# Mutations in a minibinder against PhnH

The target is alpha-D-ribose 1-methylphosphonate 5-triphosphate synthase subunit PhnH, from Hyphomicrobiales.

Target sequence: MRSDTQIFEGGFSDSVLNAQTVFRALMDAMANPGRIVEVSDLATPPAPLTPLAASIAATLFDHDATVWCDRAISGSTASTGWLKFHTGLELTGETADADFALISDVATMPSLESFCRGTSEYPDRSTTLILQIDGFDGAETLVLEGPGIKDSMAFSPSQLPRMFIDQWAGNRAAFPRGVDLIFAGKGVLAALPRTTRIKKTEA

Starting binder sequence: MSKKKKEELEQKIKEYFTLMLVIPKIAKYALERRYSLIQEIDDKKMSKEEKEVAKETIKIMLEYAEEIIKELREEIRKF

The predicted pose of the binder on its target:
Amino acid sequence: MRSDTQIFEGGFSDSVLNAQTVFRALMDAMANPGRIVEVSDLATPPAPLTPLAASIAATLFDHDATVWCDRAISGSTASTGWLKFHTGLELTGETADADFALISDVATMPSLESFCRGTSEYPDRSTTLILQIDGFDGAETLVLEGPGIKDSMAFSPSQLPRMFIDQWAGNRAAFPRGVDLIFAGKGVLAALPRTTRIKKTEA
Amino acid sequence: MSKKKKEELEQKIKEYFTLMLVIPKIAKYALERRYSLIQEIDDKKMSKEEKEVAKETIKIMLEYAEEIIKELREEIRKF
């Protein structure tokens, strides 16, 4: 948080190779929901943007990507400057217009339904949310089922949106429309695409 | 096959195809980002490097699409 030069530093050391590694991790996570995938050689952005979220941004965003950032990220001239310099992304103040969302404070983020869920004809024209979390050792355990999951899988992100099970039920009710989630931890990521069901298993 | 089982199969197939739409969405953004990076280096022509990056990105996407198709085939066999 650091110096005025931080927006010009901290990109990938080898943009093509690093982006390919992150892309493979994203594909692995999306095809195998709940699988925790390790990623190394991350970008070093200014806070509150985190290394893995920035690395995903550096892999996916260019001038055609419309991105919503939560208050902490959007209020940081260092973070938004870094994103603009390294990706050329288009920032939006409207969750409903976003191709992607960068979320630093998961507990207070807007509801999932406020983002773009696409249409029945074009469900892929929807928001992919990148949630910055600490890891996958959270107190709440979700039991996942669906494509890419053999039987079921336990999934315990350290942070979840408020009323997440209810919000995800709402996302599922819109199927095939919906949003998709990427949980970006410290050198580890996982995904929860709209195709994944959360089984109700708590006492 | 009962009506309920037919609906379950149809929903499962729809889920697999929807996941196959989400995966290419991510690949599309990754490809466009890589083209933008490469064009910043050589903004006049698509280089051999650009073609190799595009091939590798598509190959990775196809690997995971094939995994999904294999899984769907197994799920159908269970019916």

All structures here are computed, and every statement about binding is a prediction drawn from a modeled interface, not a measurement.

(1) The binder variant V22S+F79Y scores above the starting design. In the binder's first helix, V22 lies against target M30 and D180, whereas serine only grazes M30. Removing a nonpolar group from beside a carboxylate may suit this polar patch, where binder K25 gains a hydrogen bond to target S126. Position 79, at the binder's C-terminus, makes no lasting contact either way, so V22S is the likelier cause, though it is not isolated. Both mutations are carried forward.

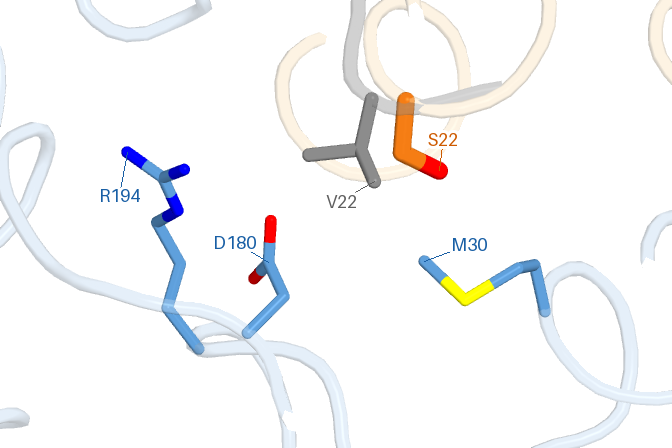
V22S near target M30, D180 and R194, with the old side chain in gray, the new one in orange and target residues in blue. The close-ups each come from a single predicted structure, whose polar contacts are dashed; some don't hold up in repeat predictions, and the text doesn't count them.

(2) With A30H+L72K, predicted binding is much weaker than for the best design so far. A30, in the first helix, rests on target F23, and the larger histidine also reaches target A19. In the second helix, K72 brushes target A31. The binder shifts, and its Y29 loses a hydrogen bond to target D99, suggesting that position 30 has little room for a ring.

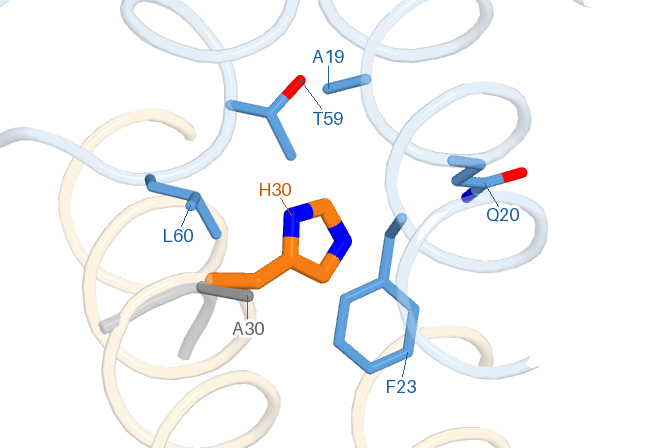
A30H among target A19, Q20, F23, T59 and L60.

(3) T57F+I68Y is strongly disfavored by the calculation. Both positions lie in the second helix. F57 keeps threonine's contact with target F23 but trades its hydrogen bond to target Q20 for packing. Y68 stays against target A31 and adds hydrogen bonds to the target backbone at M30 and A31, while binder K25 loses a bond to target S126. These contacts do not clearly explain so large a decline.

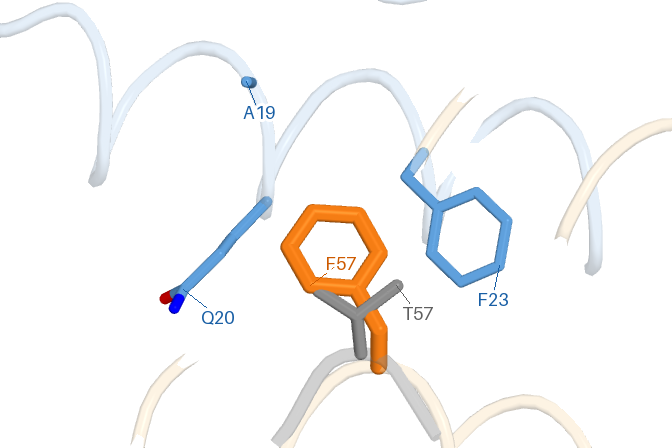
T57F beside target A19, Q20 and F23.

(4) E63S+E67L scores far below the best design so far. In the second helix, E63 forms a salt bridge with target R24, and E67 hydrogen-bonds to target N32. The short serine makes no stable contact, and leucine only skims N32. Losing these polar links without replacement is a plausible cause.

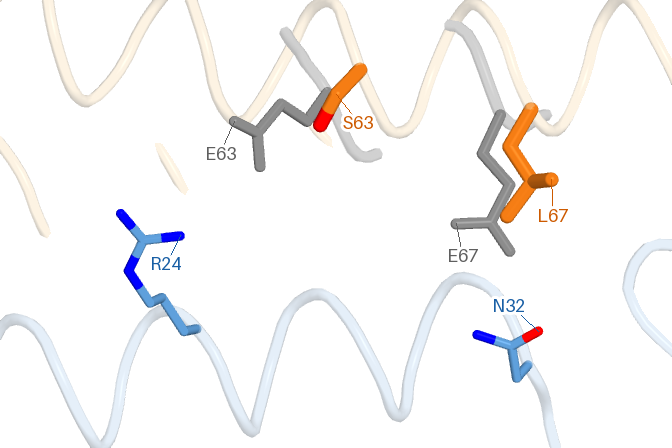
E67L and E63S with target R24 and N32.

(5) K25E+E71Y is much less likely to bind, by the model. K25, in the first helix, forms a salt bridge with target D180 and hydrogen bonds with target S126 and T128. Glutamate loses these and puts a negative charge beside target D124, which probably repels it. In the second helix, Y71 gives up the hydrogen bond from E71 to the backbone of target G148, so either mutation may contribute.

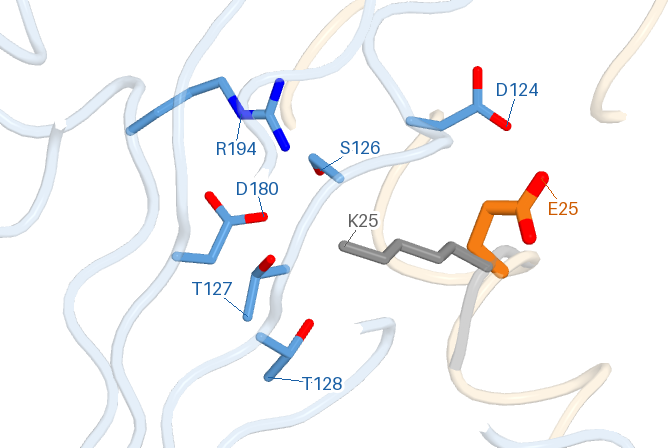
K25E with target D124, S126, T128, D180 and R194.

(6) I23L+A27V is predicted to destabilize the complex substantially. Both first-helix residues broaden their contacts: position 23 adds target M30 to M27, and position 27 adds target M27 to F23. Binder K25, however, loses its contact with target D124 and a hydrogen bond to target S126. The reshaped hydrophobic face may seat the helix less well, even though it touches more of the target.

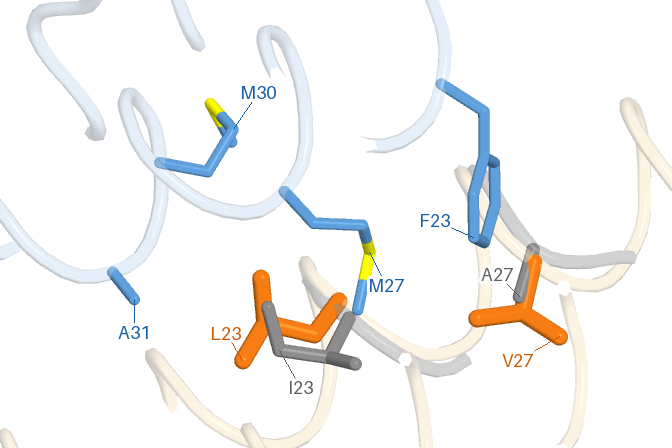
I23L and A27V against target F23, M27, M30 and A31.

(7) For Y29F+I68Y, predicted binding is much weaker. In the first helix, F29 keeps the ring's contacts with target L60, A65, D99 and F100 but lacks the hydroxyl that bonds to D99. Y68 again bonds to the target backbone at M30 and A31, and binder K25 again loses a bond to target S126. Because variant 3 shares it, I68Y is the leading suspect.

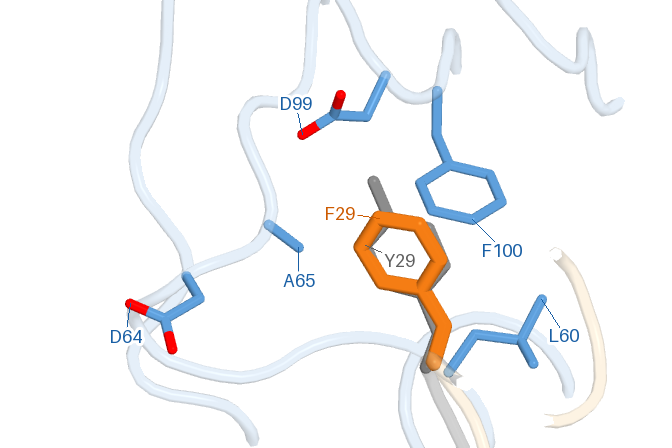
Y29F among target L60, D64, A65, D99 and F100.

(8) The calculation strongly disfavors E63K+Y64E. K63 loses the salt bridge to target R24. E64 forms one in its place, but abandons the tyrosine's contacts with target M27, D28 and A31, and nearby binder I60 comes away from target F23 and R24. A relocated salt bridge apparently cannot make up for this much lost packing along the second helix.

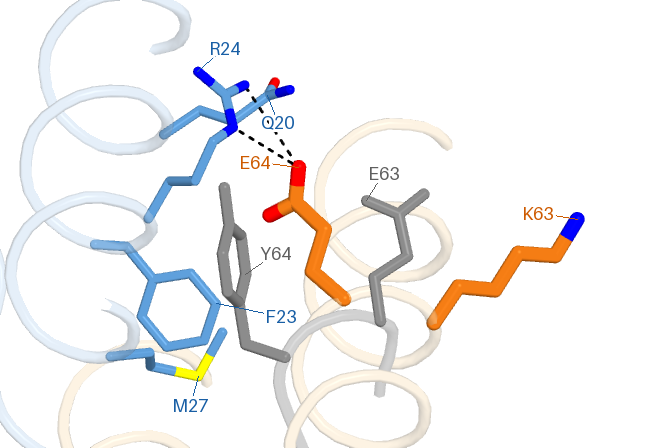
Y64E and E63K near target Q20, F23, R24 and M27, with the old binder laid onto the new pose.

(9) Y29F+T57F is more likely to bind than the best design so far, by the model. F29 retains its contacts with target L60, A65, D99 and F100, while F57 spreads across target A19, Q20 and F23. Each gives up a hydrogen bond, and the broader nonpolar surface at 57 may more than compensate. Both mutations fare poorly alongside I68Y, which further implicates that tyrosine, although their separate contributions remain unknown. Both are carried forward.

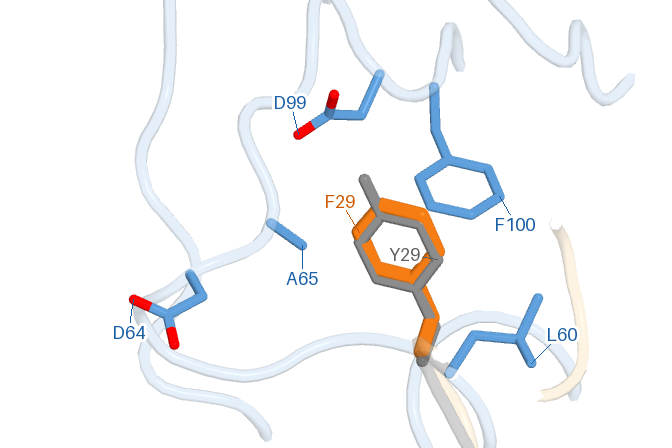
Y29F with target L60, D64, A65, D99 and F100 around it.

(10) K25S+F57Y scores below the new best design so far. Serine bonds to the backbone of target D124 but loses lysine's links to target S126, T128 and D180, presumably for want of length and charge. Y57 stays on target Q20 and F23 and bonds to the Q20 backbone, but leaves target A19. The new hydrogen bonds do not appear to repay these losses.

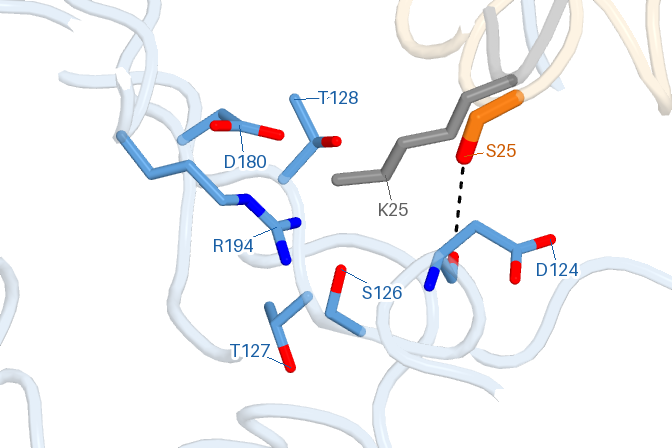
K25S near target D124, S126, T128 and D180.

(11) A30H+E32Q makes predicted binding far weaker. E32Q removes a first-helix negative charge from beside target D62 and D64, which should ease repulsion. H30 adds contact with target A19 and a bond to the backbone of target T59, but binder K25 loses its salt bridge to target D180. As in variant 2, the bulk of histidine may disturb the helix's seating.

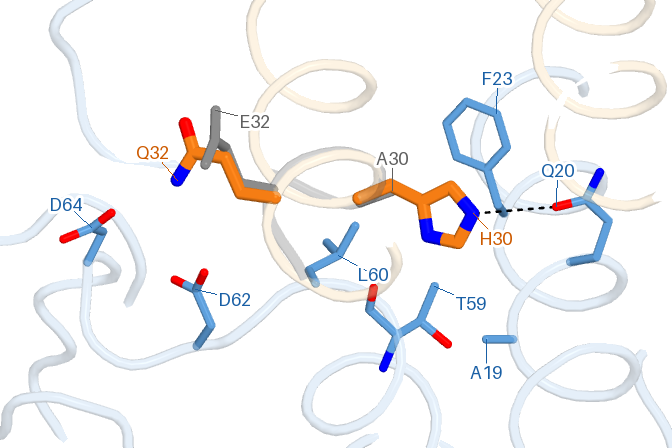
A30H and E32Q with target A19, F23, T59, D62 and D64.

(12) I23L+M61Q is much less likely to bind, by the model. L23 touches target M30 and A31 in addition to M27. In the second helix, position 61 exchanges a glancing contact with target F23 for one with target Q20. Binder I26 and V53 lose touch with target T128 and V16, respectively. Together with variant 6, this suggests that isoleucine's shape suits position 23, though I23L is not isolated.

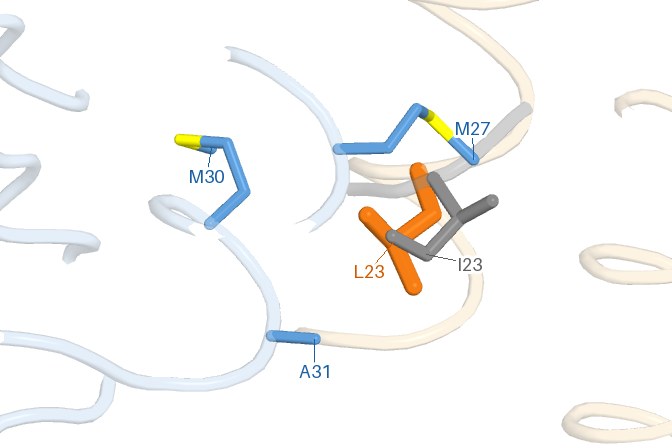
I23L beside target M27, M30 and A31.

(13) M61Q+L72K is predicted to destabilize the complex greatly. Q61 sits more firmly on target F23 than methionine does, and K72 bonds to the backbone of target A31, where leucine has no stable contact. Meanwhile, binder L19 loses target T195, and binder K25 loses contacts with target D124 and S126. The original nonpolar residues may support the binder's own fold, which would also fit variants 2 and 12.

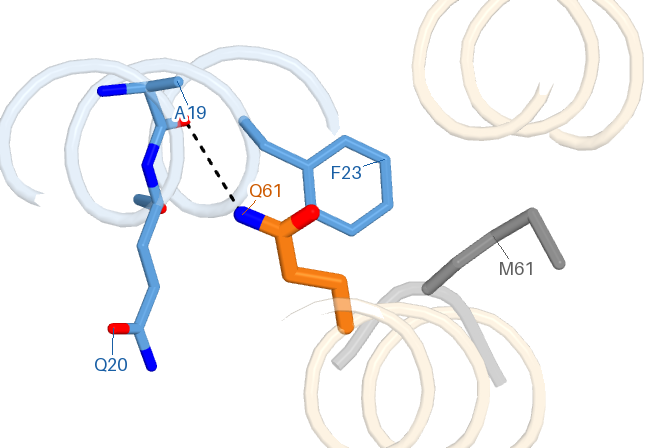
M61Q near target A19, Q20 and F23, with the old binder laid onto the new pose.

(14) F29L+E71A scores far below the best design so far. Leucine keeps only target F100 among the ring's partners, losing target L60, A65 and D99, and A71 loses the hydrogen bond to the backbone of target G148. The site around position 29 seems to need a broad aromatic ring, though the loss at 71 may also matter.

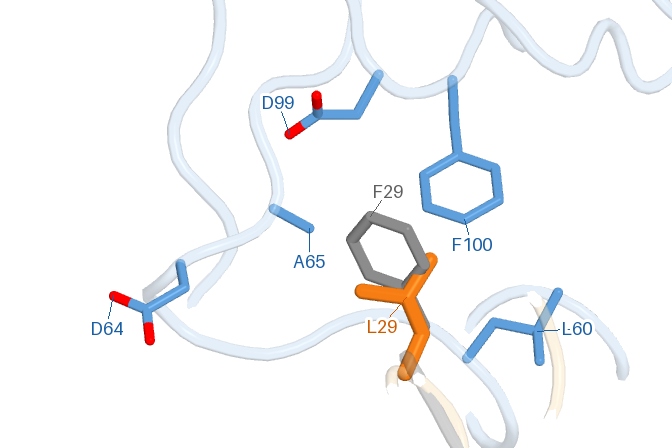
F29L among target L60, D64, A65, D99 and F100.

(15) E15Y+K25E is heavily disfavored by the calculation. In the first helix, E15 forms salt bridges with target R172 and R197 and lies against target P147 and F175, while K25 pairs with target D180. The model cannot place this variant reliably, so its new contacts are unknown. Removing one complementary charge and reversing another probably undoes two anchors at once.

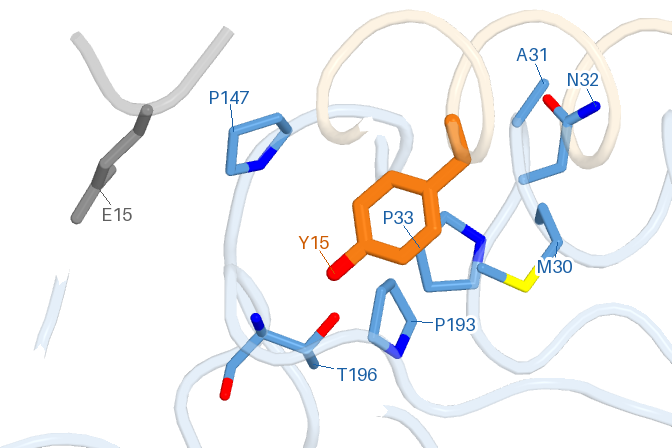
E15Y near target M30, A31, P33, P147 and P193, with the variant laid onto the earlier design's pose.

(16) With Q11K+K25R, predicted binding is much weaker. Position 11, early in the first helix, loses only a faint contact with target F175. R25 keeps the positive charge but pairs with target D99 instead of D180, and bonds to the target backbone at D124 and S126 in place of the S126 and T128 side chains. This suggests that the site depends on lysine's geometry as well as its charge.

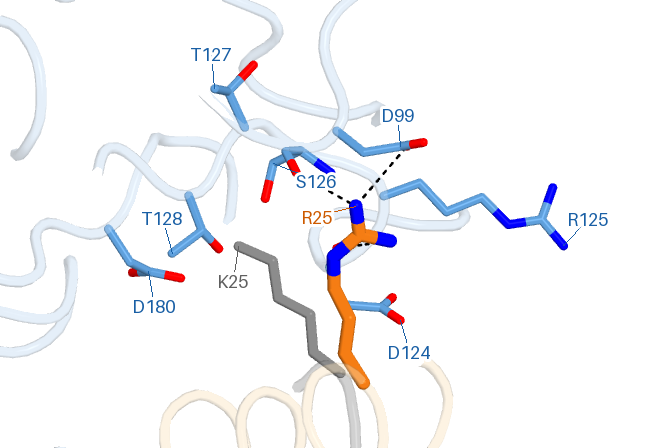
K25R with target D99, D124, S126, T128 and D180.

(17) E32K+F57V is less likely to bind, by the model. Lysine's charge complements target D62 and D64, yet K32 hardly reaches them. Valine keeps target F23 but loses the ring's contacts with target A19 and Q20. The reduced packing probably outweighs any electrostatic benefit.

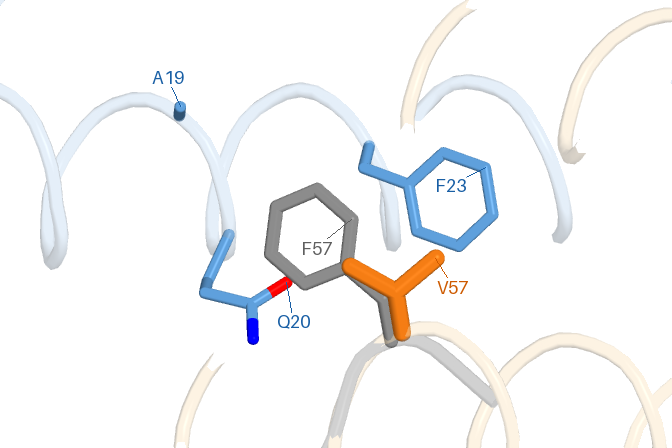
F57V beside target A19, Q20 and F23.

(18) I60M+Y64S scores below the best design so far. M60 remains on target F23 and R24 but leaves target M27. S64 touches M27 and bonds to its backbone, but loses target D28 and A31, and the salt bridge from binder E63 to target R24 also breaks. Thinner coverage of this target helix is a likely cause.

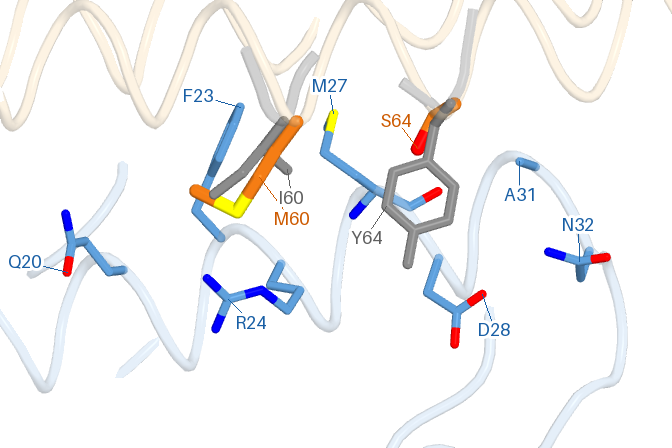
I60M and Y64S along target F23, R24, M27, D28 and A31.

The best design overall is variant 9, which carries V22S+Y29F+T57F+F79Y. Its predicted binding is much stronger than that of the starting design, and its interface is modeled with confidence.

Final binder sequence: MSKKKKEELEQKIKEYFTLMLSIPKIAKFALERRYSLIQEIDDKKMSKEEKEVAKEFIKIMLEYAEEIIKELREEIRKY

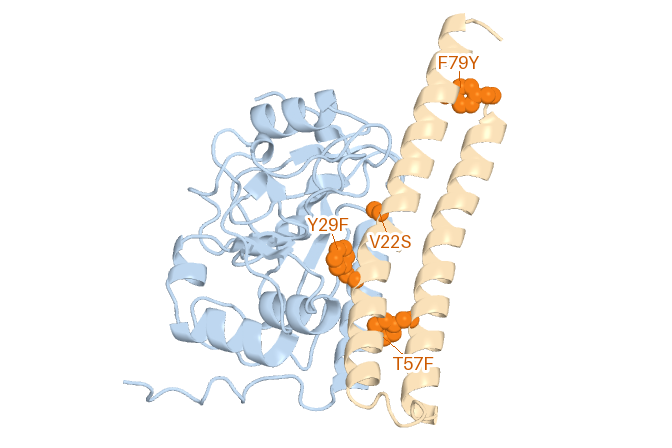
The whole final complex, with the target in pale blue, the binder in pale orange and the side chains that differ from the start as orange spheres.

Because mutations come in pairs, preferences at single positions are inferences. On the binder's first helix, the predictions favor glutamate at 15 for target R172 and R197, and specifically lysine at 25 for target S126, T128 and D180. They also favor a small polar residue at 22, isoleucine at 23, alanines at 27 and 30 against target F23, and an aromatic ring at 29 against target L60 and F100. Binder T18, L19, I26 and R33 also carry the interface but are untested.

On the second helix, the predictions favor phenylalanine at 57, isoleucine at 60 and tyrosine at 64 to cover the target helix from A19 to A31. Glutamates at 63, 67 and 71 supply polar links to target R24, N32 and G148. The calculation disfavors added bulk at binder positions 27, 30 and 68, polar replacements at 61 and 72, and trimming the rings at 29, 57 and 64. Above all, it favors keeping the network around binder K25 intact over gaining new contacts at its expense.